Client: A tryptophan on a helix stands out at this site on a Hint domain-containing protein from Moraxellaceae, and an 84-residue minibinder is modelled against it.

Target: MTLKIESGFAAGTLVHTDQGLVPIEQIKVGDRVLSKPEDGIGAQVYKSVVRTVKTDNVPVRLVKCIAQEVRDQARRDRKYISDDELTNIIVTANHPFWVVGKGWVQAEDLRESDSFELNDGRLAKLYDNGGGMFTAARPIYHFPGDLSGWTIRFNEYGDDEGVSIVDVDLTPGIMRQRDTGVSYRETYLGWYKDHGQPYICTVYNLEVADTHTYYVADLGIWVKTI

Starting binder: SFEDDIDEQGRSFPQRLQDRIEELVREYLAEQGQPERADAVVARIRAGLERRRGAPESDRLITRLQLLHAANRGDLARVDELLA

A model of the two together, with the target as the first chain:
Amino acid sequence: MTLKIESGFAAGTLVHTDQGLVPIEQIKVGDRVLSKPEDGIGAQVYKSVVRTVKTDNVPVRLVKCIAQEVRDQARRDRKYISDDELTNIIVTANHPFWVVGKGWVQAEDLRESDSFELNDGRLAKLYDNGGGMFTAARPIYHFPGDLSGWTIRFNEYGDDEGVSIVDVDLTPGIMRQRDTGVSYRETYLGWYKDHGQPYICTVYNLEVADTHTYYVADLGIWVKTI
Amino acid sequence: SFEDDIDEQGRSFPQRLQDRIEELVREYLAEQGQPERADAVVARIRAGLERRRGAPESDRLITRLQLLHAANRGDLARVDELLA
């Protein structure tokens, strides 16, 4: 017997509705969400949620993105991007995101420089400060018994400064990265992985009438149901 | 050994972790308008780590890493739990 694996977002993920931003776990059948035809052709429209989906015990990844104008301003000012400027999305590896020029791309296949067209027509960029060696949607790990998790950031390629361990606050409704400010030797990566475990949690998804798409996070990232 | 990983300032990796934990606690309490609490919290961290000197090296390092993550989030209740 083969079981289908549902895709989804962690609790606290905001969804664009006709009543404003609503956490995905609070969406009910009959609620109206901002949507767009999944082929990318047509106007945005509010569509009814016909089913809510909740899946327990699913491993999740951290997807980080930033509004393009914010990134461009920081580059002109020669400033690092602060954690407060990032939009964090905690999502399953298989969840599709619309990527400009590529179409529907699963979270695990997102790459540095992938662009999202936001619900308001602005652009956002996938933020991955670890280079191109690994998926930009980073697996989340944790120490057992903690609501603290982490992801791994590889430092600049060709530099032996090692890696950074990026803290993820797994508190429901918070779920955002915070850089620890500690640089680690790359040889410590195995040790961290040996003593941590993949973080698993409950994820939520929506079935949306006709269009099968919706927008998540305050930025308005376009996503769909598998 | 992690004790042999010495930075440019002469500090071992476990010492660098402890220094950063203390810095994060002080920064958090200052941001919360409670900088006067910092010395007491730091003292409890130091005492708790000293009580665990007899634990296996790996466990002592795990404790420092868990404290680092808790301090980085400003979760002082978790800091106390880890040191209980």

How do they meet?

Consultant: Every structure and binding effect here comes from computation, with nothing measured. That tryptophan is the target's W191, touched by binder F2, L61, I62 and L65. The binder's third helix also crosses the target's strands, while its opening loop and first helix lie around target V182 to Y188. Each candidate is compared with the incumbent, the best design so far.

Client: What does I62K do in the third helix?

Consultant: It comes out about level in the prediction. Isoleucine rests against target W191 and H195, whereas lysine meets F143 instead. Binder R16 also gains a salt bridge with target E161, but the starting design stays.

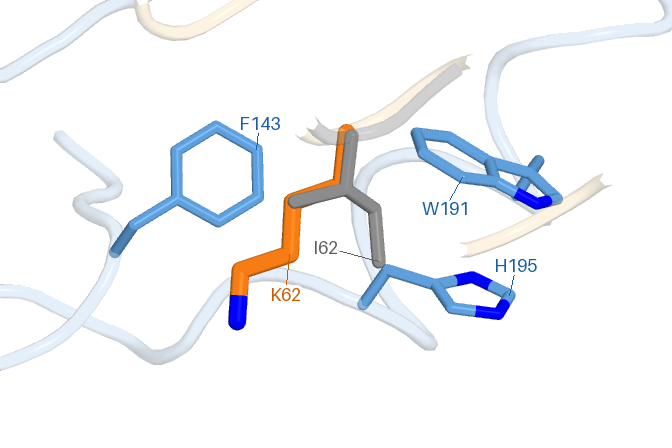
I62K near target F143, W191 and H195, with the old side chain gray, the new one orange and target residues blue. Here and below, any dashes link polar atoms that lie close in one sampled model; a bond that most other predictions lack is treated as absent in the text.

Client: And R73N, further along that helix?

Consultant: The prediction is again roughly a tie, so arginine stays. It hydrogen-bonds to target S148 and lies against S148 and D169. Asparagine keeps the S148 bond and adds one to D167, perhaps offsetting the lost packing.

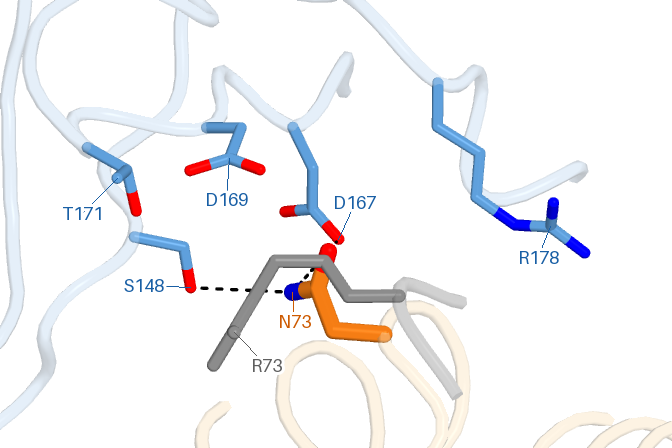
R73N with target S148, D167 and D169.

Client: How does L68H fare?

Consultant: It falls far behind in the prediction. Leucine sits against target T180 and V182, and with histidine no reliable binding arrangement emerges. A polar ring probably suits those methyl groups poorly.

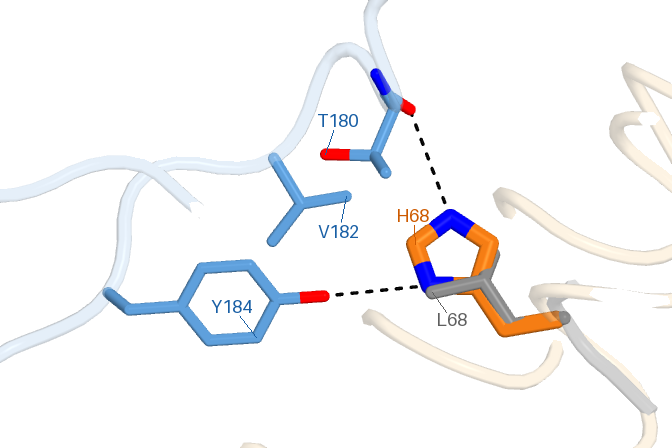
L68H beside target T180, V182 and Y184.

Client: What about L68W?

Consultant: That also comes out far behind, with no dependable model of the complex. Tryptophan is largely nonpolar, so polarity alone is unlikely to explain both losses. The spot by T180 and V182 seems to prefer leucine's shape to either ring.

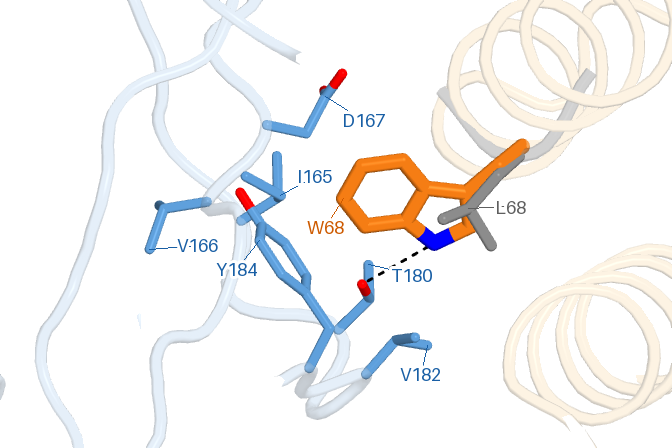
L68W among target I165, T180, V182 and Y184.

Client: Suppose R20Y, L61A, A70G and R78Y come together?

Consultant: The prediction puts them far behind, and the binder's placement is uncertain. They remove R20's hydrogen bond to the target T180 backbone, L61's bulk against W191 and R78's salt bridge with D146. A70 has no steady target contact, but glycine could loosen its helix. No single change can be blamed.

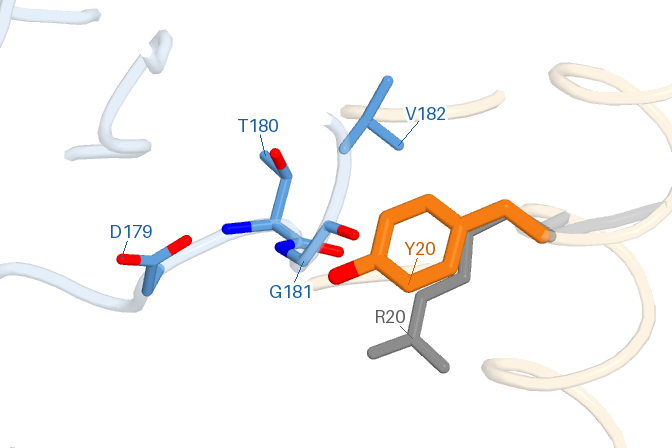
R20Y near target T180, G181 and V182, with the variant laid onto the earlier design's pose.

Client: How about F2L, F13I, H69Y and N72Q?

Consultant: This candidate trails badly in the prediction, without a trustworthy fit. In the incumbent, F2 touches target Y188 and W191, F13 touches Y184 and Y188, H69 hydrogen-bonds to D167, and N72 bonds to the backbone of R178 and D179. Which disturbance matters is unresolved.

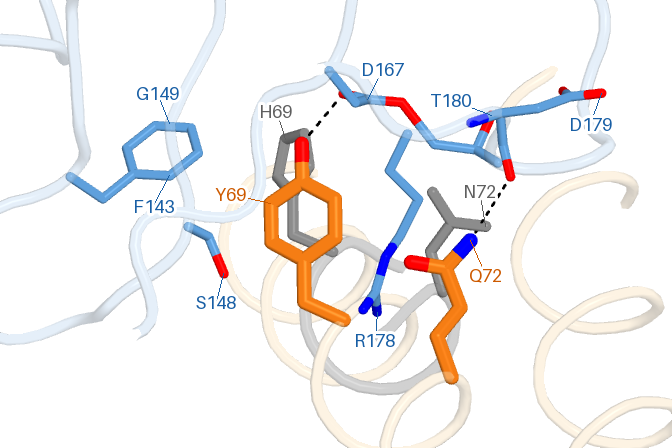
H69Y and N72Q with target S148, D167, R178, D179 and T180.

Client: And F2L with L17F, Q66R and H69F?

Consultant: These come out ahead in the prediction, and all four enter the incumbent. L2 keeps target Y188 and W191, while F17 adds I165 to leucine's V182 contact. R66 still lies against F143 and turns a hydrogen bond with D146 into a salt bridge. F69 gives up histidine's bond to D167 but spreads across S148, W150, I165, D167 and T180. Broader nonpolar coverage and charge pairing plausibly help, though the credit belongs to the group.

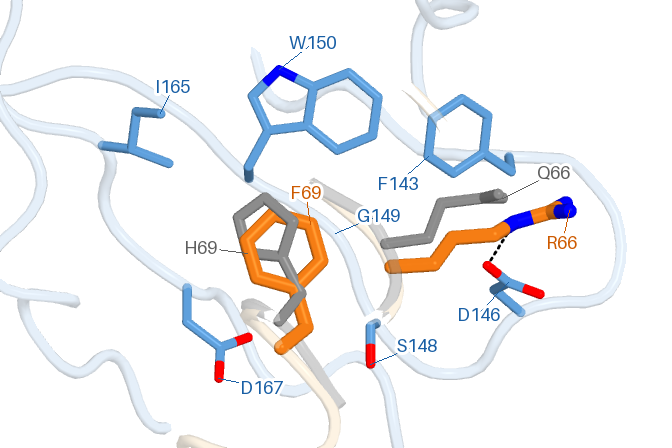
H69F and Q66R with target F143, D146, W150, I165 and D167.

Client: What happens with A40D, in the second helix?

Consultant: It moves ahead in the prediction and is carried forward. Neither alanine nor aspartate steadily touches the target, and binder L65 actually loses contact with target W150 and I165. The contacts do not explain the gain.

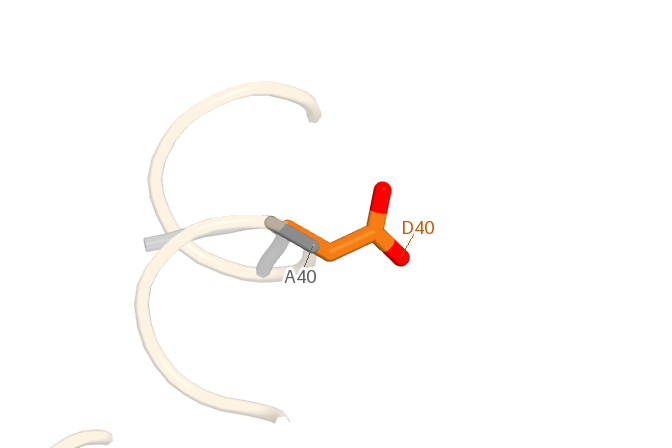
A40D, with no target residue close enough to be drawn.

Client: What does L2E do to the opening loop?

Consultant: The candidate lands behind in the prediction. Leucine now nestles against target Y184, Y188 and W191, whereas glutamate finds no lasting partner. Binder F17 also loses I165, and L65 trades W191 for W150. A carboxylate is probably a poor match for that aromatic cluster.

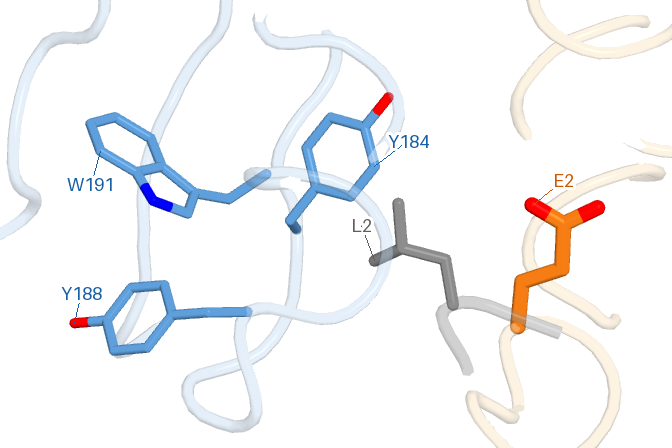
L2E by target Y184, Y188 and W191.

Client: And L65I, in the third helix?

Consultant: It drops far behind in the prediction. Both side chains touch target F143 and W191, so the contacts leave this unexplained. Isoleucine branches closer to the backbone, which might strain the helix or alter the fit.

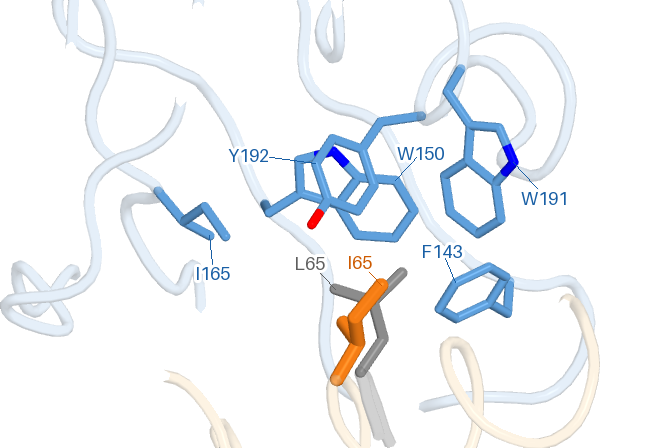
L65I amid target F143, W150 and W191.

Client: How does L2S compare?

Consultant: Serine finishes behind leucine in the prediction. It holds none of the three aromatic partners, and nearby binder S1 and D5 lose contacts with target Y188. Since uncharged serine loses as glutamate does, missing nonpolar bulk is the likelier common cause.

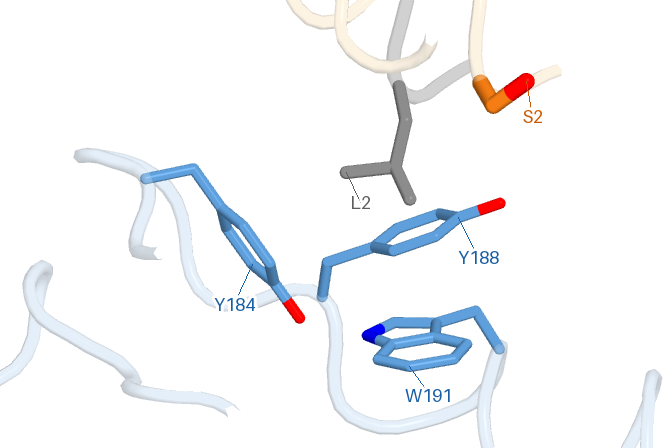
L2S by target Y184, Y188 and W191.

Client: What of L2Y, F69N, R73Y and R78Y together?

Consultant: The prediction leaves them far behind, with no credible docking. Tyrosine replaces leucine at the aromatic cluster, and asparagine removes F69's broad ring. The arginine changes eliminate salt bridges, from R73 to target D167 and D169 and from R78 to D146. Any of these could contribute.

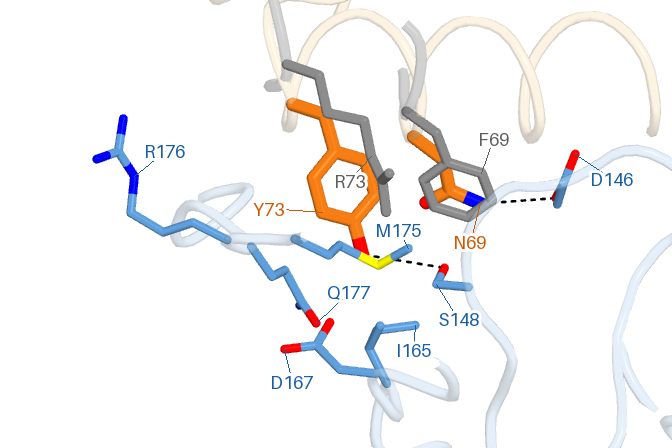
R73Y and F69N with target D146, S148, I165 and D167.

Client: What does I62K do in the present incumbent?

Consultant: Here it comes out ahead in the prediction and is kept. Isoleucine and lysine both touch target F143, and binder L65 regains W150. That contact also returns with L2E and L2S, so it is an incomplete explanation. Unlike in the starting design, isoleucine has no W191 or H195 contact to give up, which may be why the same change fares differently.

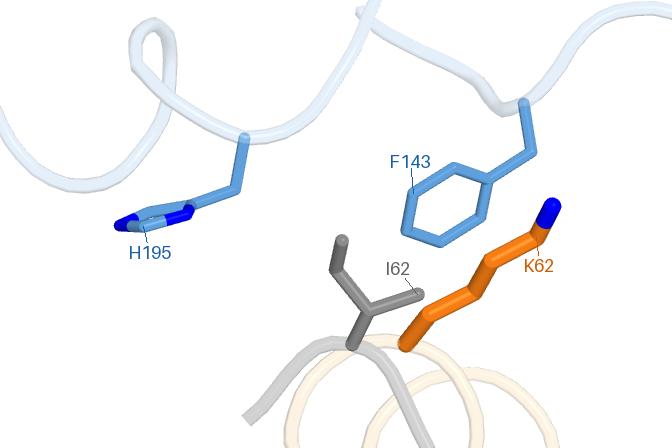
I62K near target F143 and H195.

Client: And D59E, also in the third helix?

Consultant: The two are about even in the prediction, and aspartate stays. Neither acid steadily touches the target. Binder R73 comes close to the like-charged target R178, without evident cost.

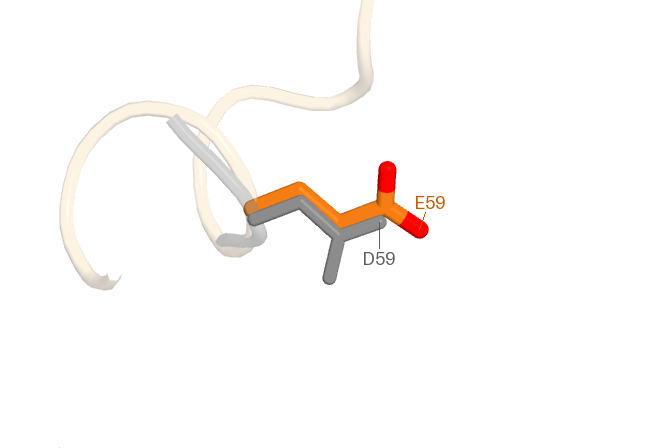
D59E, with no target residue near enough to appear.

Client: How do L2F, F17L, K62L and F69L fare?

Consultant: Together they come out behind in the prediction. F2 loses target Y184, L17 keeps only V182, and L69 loses I165 and T180. L62 adds H195 to its F143 contact, but R66's salt bridge with D146 disappears. Thinner coverage at 17 and 69 may contribute, though neither change is isolated.

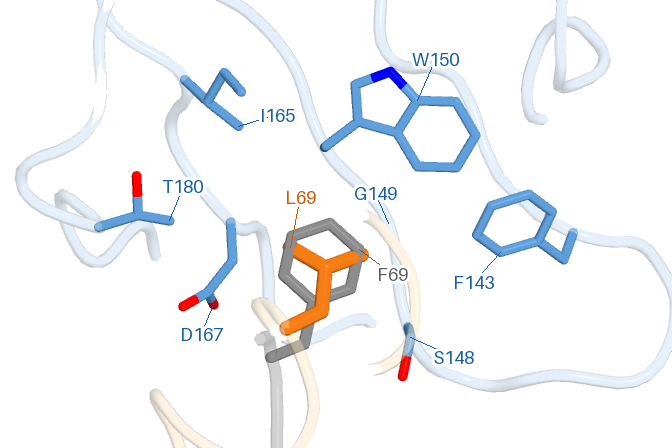
F69L with target S148, W150, I165, D167 and T180.

Client: Which design is best overall?

Consultant: The one carrying F2L, L17F, A40D, I62K, Q66R and H69F. It comes out far ahead of the start in the prediction, with a confidently modelled interface.

Final binder: SLEDDIDEQGRSFPQRFQDRIEELVREYLAEQGQPERADDVVARIRAGLERRRGAPESDRLKTRLRLLFAANRGDLARVDELLA

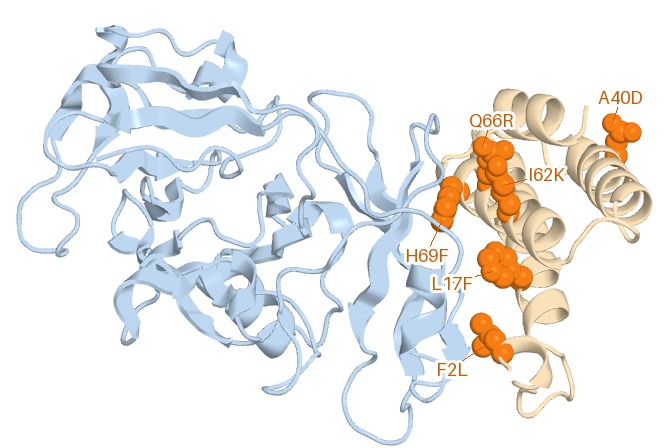
The whole final complex, with the target pale blue, the binder pale orange and side chains that differ from the start as orange spheres.

Client: So what does this target want from a binder?

Consultant: The predictions favor nonpolar coverage flanked by positive charges. Single changes support leucine at binder position 2 against target Y184, Y188 and W191, at 65 against F143, and at 68 against T180 and V182. Phenylalanines at 17 and 69 cover the area around I165, though their support comes from grouped changes.

Arginines at 66 and 78 pair with target D146, and R73 with D167 and D169, although asparagine ties at 73 in the starting design. Lysine at 62 helps depending on its surroundings, and aspartate at 40 helps without touching the target. The predictions argue against glutamate or serine at 2, isoleucine at 65, and histidine or tryptophan at 68.